Biochemist: Which surface does this minibinder cover on its target, the Streptomyces peptidase inhibitor family I36 protein?

The target sequence is: MTVGQADAEPASPAAGWDRCPAGNFCIFDGPDGTGGMAWFRSGSADLRGQGMDNRTTSYWNRSSSTFTMYDGYNYTGEDACITANSGPWTITGHYDNVASSVRATPGRTCPL

The starting binder, 82 residues long, is: SFKNFIKELKKVLEKFADVKIIEETDDNVVLLVTKGGKIANLYVSKEEKMGFFLAEKKLDIDEKEIDKFYRKNGFKILFLVQ

Folding the sequences together gives this model.
Amino acid sequence: MTVGQADAEPASPAAGWDRCPAGNFCIFDGPDGTGGMAWFRSGSADLRGQGMDNRTTSYWNRSSSTFTMYDGYNYTGEDACITANSGPWTITGHYDNVASSVRATPGRTCPL
Amino acid sequence: SFKNFIKELKKVLEKFADVKIIEETDDNVVLLVTKGGKIANLYVSKEEKMGFFLAEKKLDIDEKEIDKFYRKNGFKILFLVQ
């Protein structure tokens, strides 16, 4: 079951972090806010709908809500907690290119 | 125990870098990690069983070995560059 609807569009290839609209959680398929971008107020149960499945390499949470990224569809699998108004940051290592769903998780507390 | 996990985590990191615990509460620890003039903070949450390794520039450390240690202990670690 999907709670949030995807509301993102592909961004131009050369744009950086400034493409991320205020009030949104943004994901990028390149480092440092490069590459394709998707952005969300509530999330997506299936990032294939935004062309971002297994592609997230950087992110910026410009929203007032904690977001959670998941490595499975429909908010399943291993997750990563992303604090409200955090980033922008580039992911390296194991969790690069693994996110398959994402949603706002207000009330969740993150370490960073 | 979480304190024992932190003690062992520090030992693993010290194979690659200089490590100091710079903040410690019952639920949260921050480690300062330095290698080759580069600095990172590793934020660890007991409750979330999660670590965030945040650096301004990527350090020359074995992220795969550190990730493996975390996962063996039921924790997750996200490596981030600003």
């Amino acid at each position: 079951m999907t709670v949030g609807q995807a509301d993102a569009e592909p961004a131009s290839p050369a744009a950086g972090w400034d493409r991320c609209p205020a009030g949104n959680f943004c994901i990028f398929d390149g480092p440092d806010g490069t590459g394709g971008m998707a952005w969300f107020r509530s999330g997506s149960a299936d990032l294939r709908g935004q062309g971002m499945d297994n592609r997230t390499t950087s992110y910026w949470n410009r929203s007032s809500s904690t977001f959670t990224m998941y490595d499975g569809y429909n908010y399943t699998g291993e997750d990563a907690c992303i604090t409200a108004n955090s980033g922008p940051w580039t992911i390296t290592g194991h969790y690069d290119n693994v996110a398959s769903s994402v949603r706002a998780t207000p009330g969740r507390t993150c370490p960073l | 125990s979480f304190k024992n996990f932190i003690k062992e985590l520090k030992k693993v990191l010290e194979k690659f870098a200089d490590v100091k615990i710079i903040e410690e509460t019952d639920d949260n620890v921050v480690l300062l990690v330095t290698k080759g003039g580069k600095i990172a903070n590793l934020y660890v949450s007991k409750e979330e069983k999660m670590g965030f390794f945040l650096a301004e520039k990527k350090l020359d450390i074995d992220e795969k070995e550190i990730d493996k240690f975390y996962r063996k202990n039921g924790f997750k670690i996200l490596f981030l560059v600003q």

Structural biologist: It covers an exposed strand edge and the nearby C-terminal tail. Binder strand 5 pairs with the backbone of target T90 and T92, strands 3 and 4 lie against target P111 and L112, and helix 2 reaches target E78 and H94. All the structures and binding effects we discuss are computed predictions, not laboratory measurements.

Biochemist: Binder L54, in strand 4, rests against target W89 and L112. Does L54->F gain or lose affinity?

Structural biologist: It loses predicted affinity. The ring touches the same two residues, so it probably adds bulk without finding a new partner. The starting design remains the parent, meaning the best design so far, on which the next candidate is built.

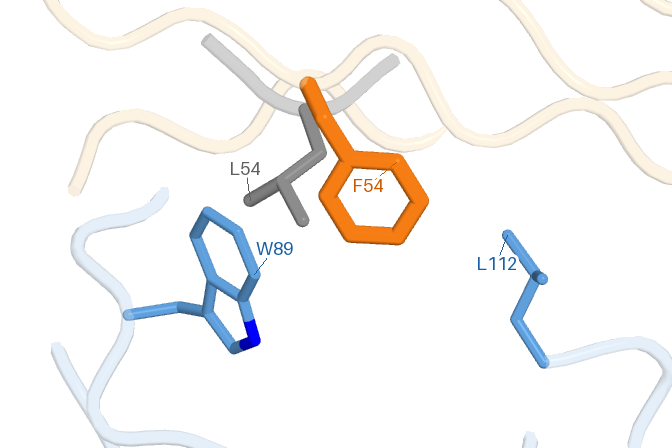
Binder L54->F beside target W89 and L112, with the old side chain gray, the new one orange and target residues blue. These views use one predicted model apiece and draw its polar contacts as dashes; the text counts only contacts that most of the models share.

Biochemist: Binder L80, in strand 5, sits against target Y59, W89 and I91. Does L80->E improve binding?

Structural biologist: No, predicted binding is far worse, and no reliable pose emerges. The likely cost is stripping water from a carboxylate to place it on a hydrophobic patch.

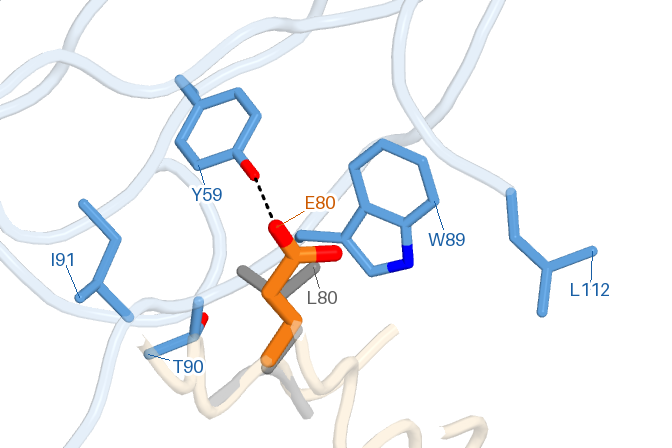
Binder L80->E with target Y59, W89 and I91.

Biochemist: Evaluate F52->E, L54->K and L80->F together. Binder F52, in strand 4, contacts target P111 and L112, while both leucines meet target W89.

Structural biologist: A worse binder, as modelled. Each position loses a partner: E52 loses target P111, K54 target L112, and F80 target I91. The salt bridge from binder E48 to target R108 also goes. Thinner packing may be responsible, but I can't single out one substitution.

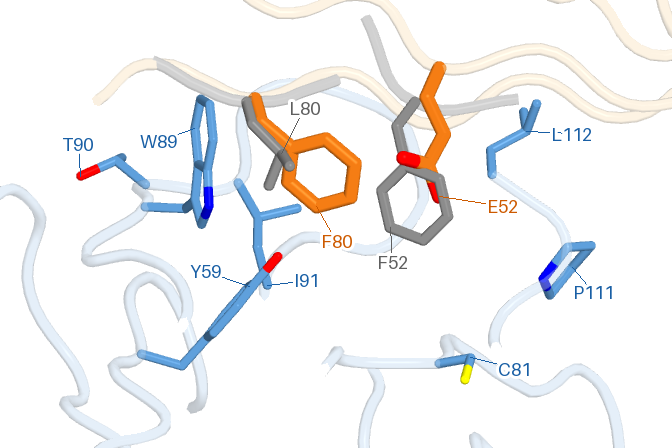
Binder L80->F and F52->E with target Y59, W89, I91, P111 and L112.

Biochemist: In helix 2, binder E63 hydrogen-bonds to target T92 and the backbone of G93. How does E63->S compare with the parent?

Structural biologist: It is predicted to bind about as well. The shorter serine makes no lasting target contact, which suggests those bonds offer little over bonds to water. The parent keeps E63.

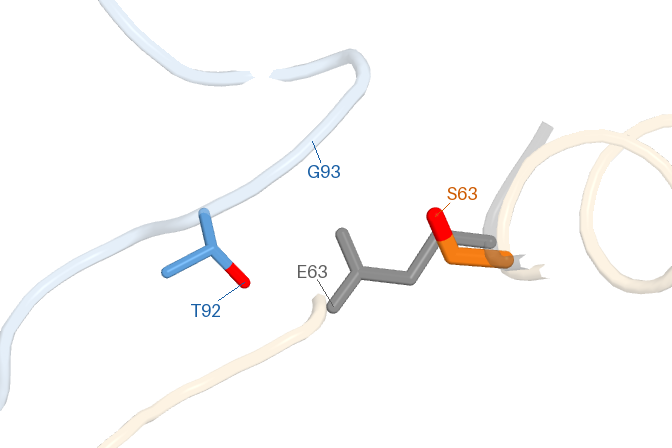
Binder E63->S near target T92 and G93.

Biochemist: The next candidate combines F52->Y, L54->F and L78->V. Binder F52 and L54 share target L112, and L78, in strand 5, meets target I91 and Y95. Would dropping it mean missing a better binder?

Structural biologist: No, predicted binding declines. Binder Y52 adds a hydrogen bond to the backbone of target C81, but V78 loses target I91, and binder K76 loses its salt bridge and hydrogen bond to target D79. Those losses may outweigh the gain, and L54->F is already unfavorable alone.

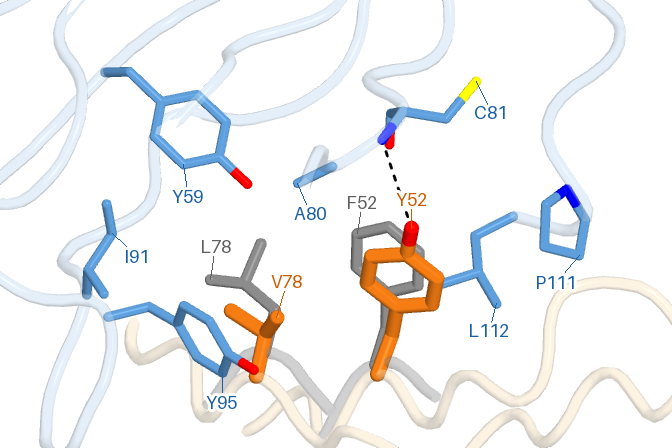
Binder F52->Y and L78->V with target C81, I91, Y95, P111 and L112.

Biochemist: Binder I77, in strand 5, only grazes target Y95. Does affinity rise or fall with I77->T?

Structural biologist: It is predicted to rise, so this candidate becomes the parent. Threonine keeps the branched shape that suits a strand and is more polar, but it too only grazes target Y95. The contacts don't explain the gain.

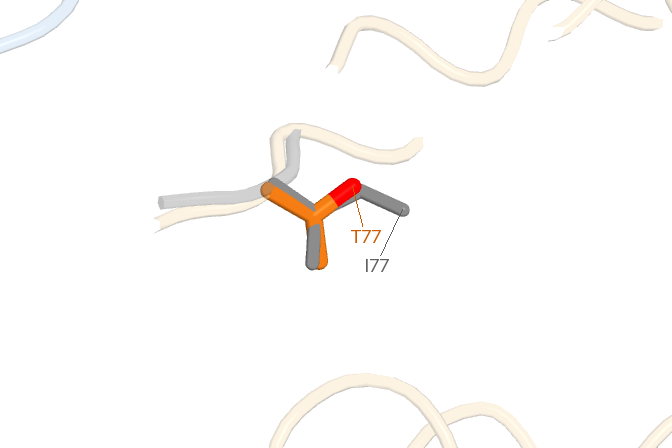
Binder I77->T, with no target residue close enough to be drawn.

Biochemist: Binder R71, in helix 2, forms a salt bridge with target E78 and both hydrogen-bonds to and leans on target H94. Binder L54 and L80 share target W89. Do L54->K, R71->K and L80->F improve binding?

Structural biologist: No, modelled binding worsens, and the pose shifts. K71 keeps the salt bridge but loses target H94, while K54 keeps its partners. F80 leaves the hydrophobic patch for target G93 and a backbone hydrogen bond with target T92. That rearrangement may be the cost, though no one substitution can be blamed.

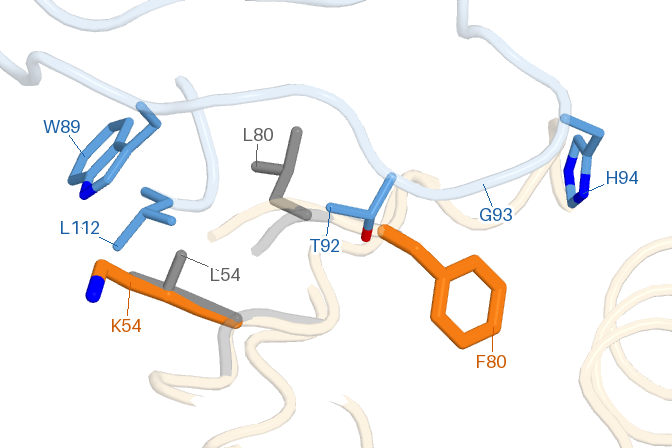
Binder L80->F and L54->K with target W89, T92, G93, H94 and L112, the old binder laid onto the new pose.

Biochemist: Binder Y43 in strand 3 touches target L112, M50 in strand 4 touches target A80, and the terminal Q82 touches target W89. With Y43->E, M50->E and Q82->L, is the binder better, worse or equivalent?

Structural biologist: Worse, by prediction. L82 still meets target W89, but both glutamates merely brush the target's tail. Binder S45 and L54 lose packing on that tail, and E48 loses its salt bridge. Together the substitutions seem to loosen this side of the interface.

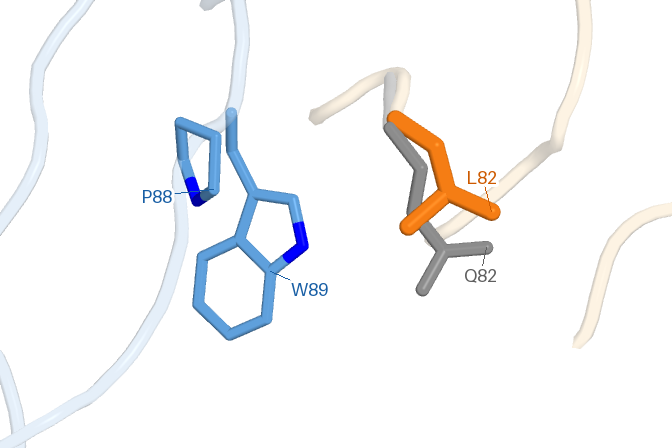
Binder Q82->L beside target P88 and W89.

Biochemist: Back to binder L80, against target Y59, W89 and I91. Describe how L80->K binds compared with the parent.

Structural biologist: Far more weakly in the prediction, with no trustworthy placement on the target. Since either charge fares so badly, I infer that this patch needs a nonpolar partner.

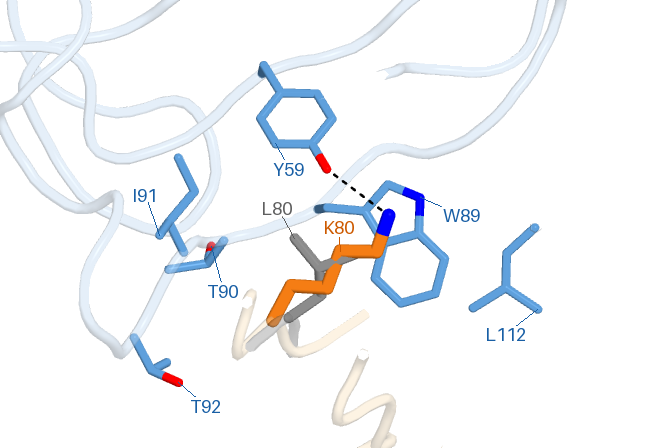
Binder L80->K with target Y59, W89 and I91.

Biochemist: Binder S45, in strand 3, lies against target P111. Would I miss a better binder by skipping S45->V?

Structural biologist: No, it is expected to bind about the same, and S45 stays. Valine also touches target P111, while binder M50 loses target A80 and binder L78 loses target I91. Extra hydrophobic surface here apparently brings no net benefit.

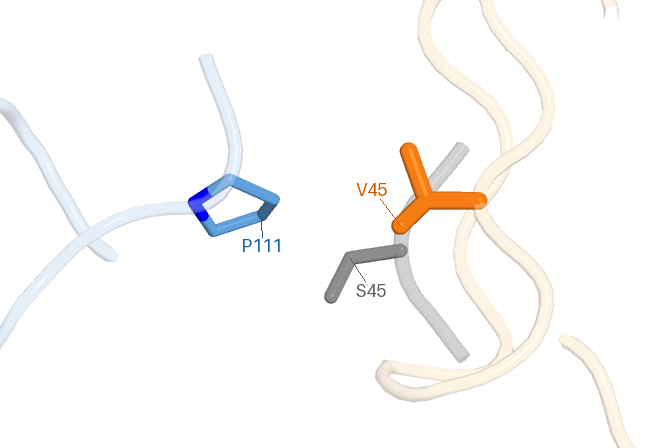
Binder S45->V beside target P111.

Biochemist: Now L54->K, R71->K and V81->T. Binder L54 meets target W89 and L112, R71 meets target E78 and H94, and V81, in strand 5, pairs with the backbone of target T90. Is affinity gained or lost?

Structural biologist: Lost, as computed. T81 preserves the backbone bond, but K54 loses target L112 and K71 loses target H94. Binder K76 and L78 also give up contacts. Lysine may replace neither leucine's packing nor arginine's flat guanidinium group, though these effects aren't separated here.

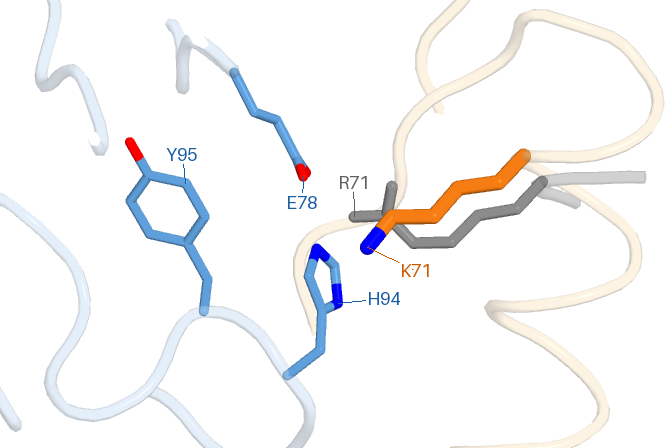
Binder R71->K with target E78, H94 and Y95.

Biochemist: Take binder R71 alone, with its links to target E78 and H94. Does R71->H improve binding?

Structural biologist: No, it makes predicted binding worse. Histidine scarcely reaches either partner, and a new hydrogen bond from binder D67 to target H94 doesn't compensate. Arginine's length and positive charge probably let it engage both at once.

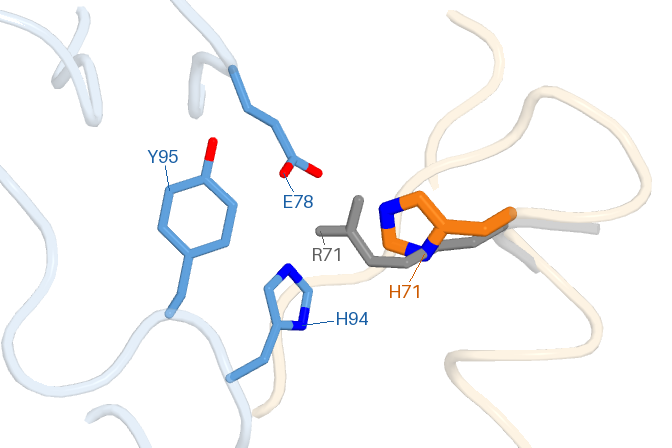
Binder R71->H with target E78, H94 and Y95.

Biochemist: Binder F52 rests on target P111 and L112. How do you rate F52->E by itself?

Structural biologist: A far better binder in the prediction, and it joins T77 in the new parent. Glutamate keeps both contacts and adds a hydrogen bond to the backbone of target L112. Binder Y43 and M50 gain packing on target P111, although binder K76 comes near the like-charged target R108.

A slimmer side chain with a polar tip may let the tail settle closer. The earlier candidate containing this substitution was presumably held back by L54->K, L80->F or both.

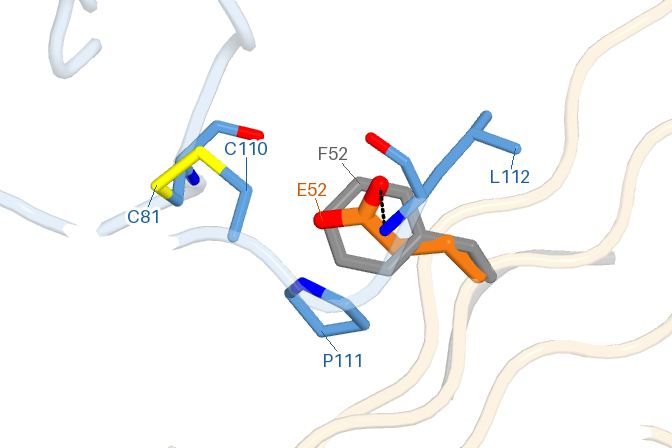
Binder F52->E with target C81, C110, P111 and L112.

Biochemist: Along binder strand 5, T77 grazes target Y95, L80 covers the hydrophobic patch, and V81 pairs with target T90. How does a candidate with T77->F, L80->T and V81->I compare?

Structural biologist: It is predicted to bind more weakly than the parent. F77 just brushes target H94, T80 keeps the patch and adds target T90, and I81 adds packing on target T90 and T92. However, binder E48 and E52 lose target P111. A polar threonine on the patch may be costly, but its effect isn't isolated.

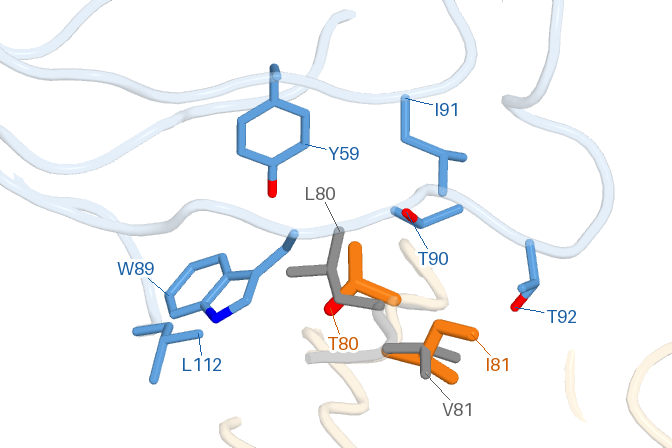
Binder L80->T and V81->I with target Y59, W89, T90, I91 and T92.

Biochemist: Binder E52 touches target P111 and L112 and bonds to the latter's backbone. If I leave out E52->Y, do I miss a better binder?

Structural biologist: No, modelled binding declines. Tyrosine touches both residues but hydrogen-bonds to the backbone of target C81 instead, and binder Y43 loses target P111. Both aromatic residues trail glutamate, suggesting that a ring fits less well beside the tail.

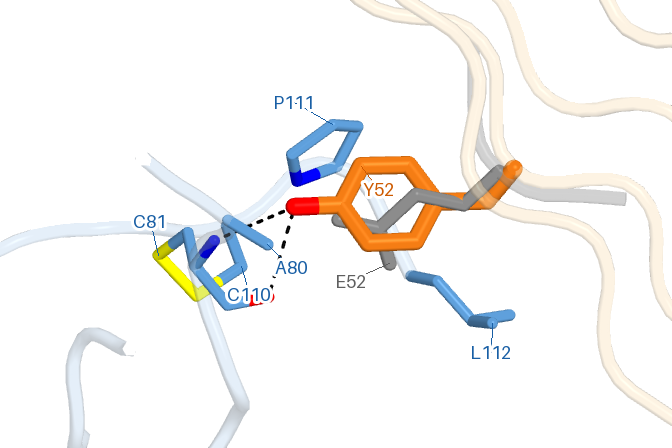
Binder E52->Y with target C81, P111 and L112.

Biochemist: Binder T34 in strand 2 and Y70 in helix 2 make no consistent target contact, and T77 only skims target Y95. Do T34->I, Y70->F and T77->I raise or lower affinity?

Structural biologist: They raise predicted affinity, and all three pass into the parent. None gains a target contact, and binder E48 loses target P111, so the interface offers no explanation. More hydrophobic side chains might stabilize the binder's own fold, but that is conjecture, and restoring I77 needn't itself be helpful.

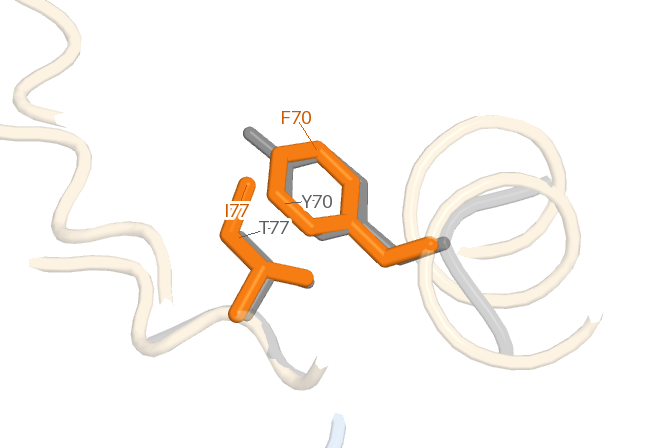
Binder T77->I and Y70->F, with no target residue close enough to be drawn.

Biochemist: Binder F79, in strand 5, lies against target T92 and pairs with its backbone. Does F79->Y improve binding?

Structural biologist: No, computed binding is worse. The backbone bond survives, but the packing goes. Binder E63 loses both hydrogen bonds and R71 its packing on target H94, although E52 picks up its bond to target L112 again. The added hydroxyl may disturb how helix 2 sits.

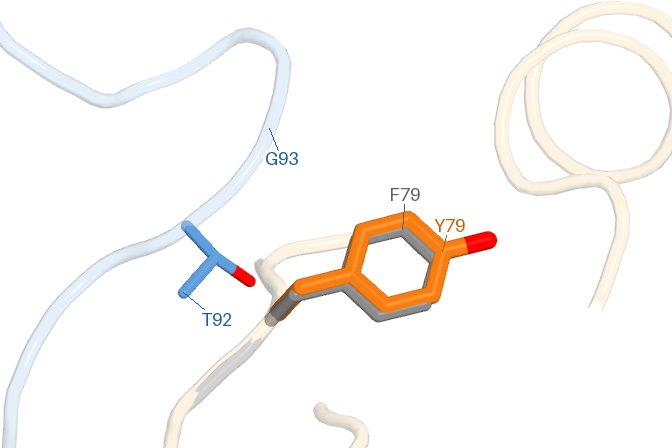
Binder F79->Y near target T92 and G93.

Biochemist: Which design is best overall?

Structural biologist: The one carrying T34->I, F52->E and Y70->F, with position 77 back to isoleucine. It is predicted to bind far better than the start, with a confidently modelled interface.

Its sequence is: SFKNFIKELKKVLEKFADVKIIEETDDNVVLLVIKGGKIANLYVSKEEKMGEFLAEKKLDIDEKEIDKFFRKNGFKILFLVQ

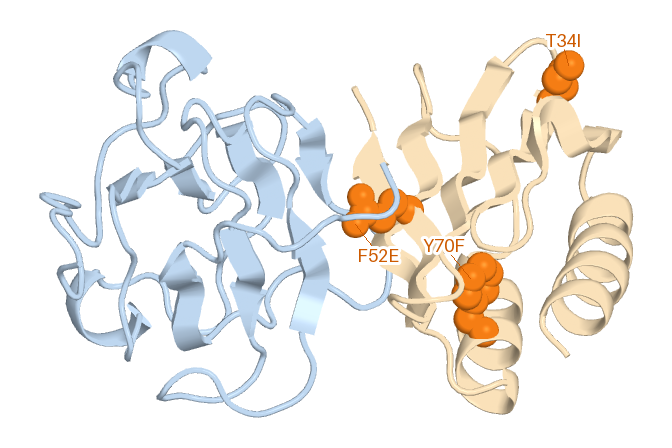
The whole final complex, with the target pale blue, the binder pale orange and side chains that differ from the start as orange spheres.

Biochemist: So what does this target want from a binder?

Structural biologist: The predictions favor a strand that pairs with target T90 and T92 through binder V81 and F79, with L80 on the patch formed by target Y59, W89 and I91. They favor leucine at binder 54, spanning target W89 and L112, and arginine at binder 71, reaching target E78 and H94. Against the target's tail they prefer glutamate at binder 52, supported by Y43 and M50, though its hydrogen bond comes and goes and is not a steady feature of the final design.

On the binder, position 45 tolerates valine and 63 tolerates serine. The predictions argue most strongly against either charge at 80, and also against phenylalanine at 54, histidine at 71, tyrosine at 79, and phenylalanine or tyrosine at 52.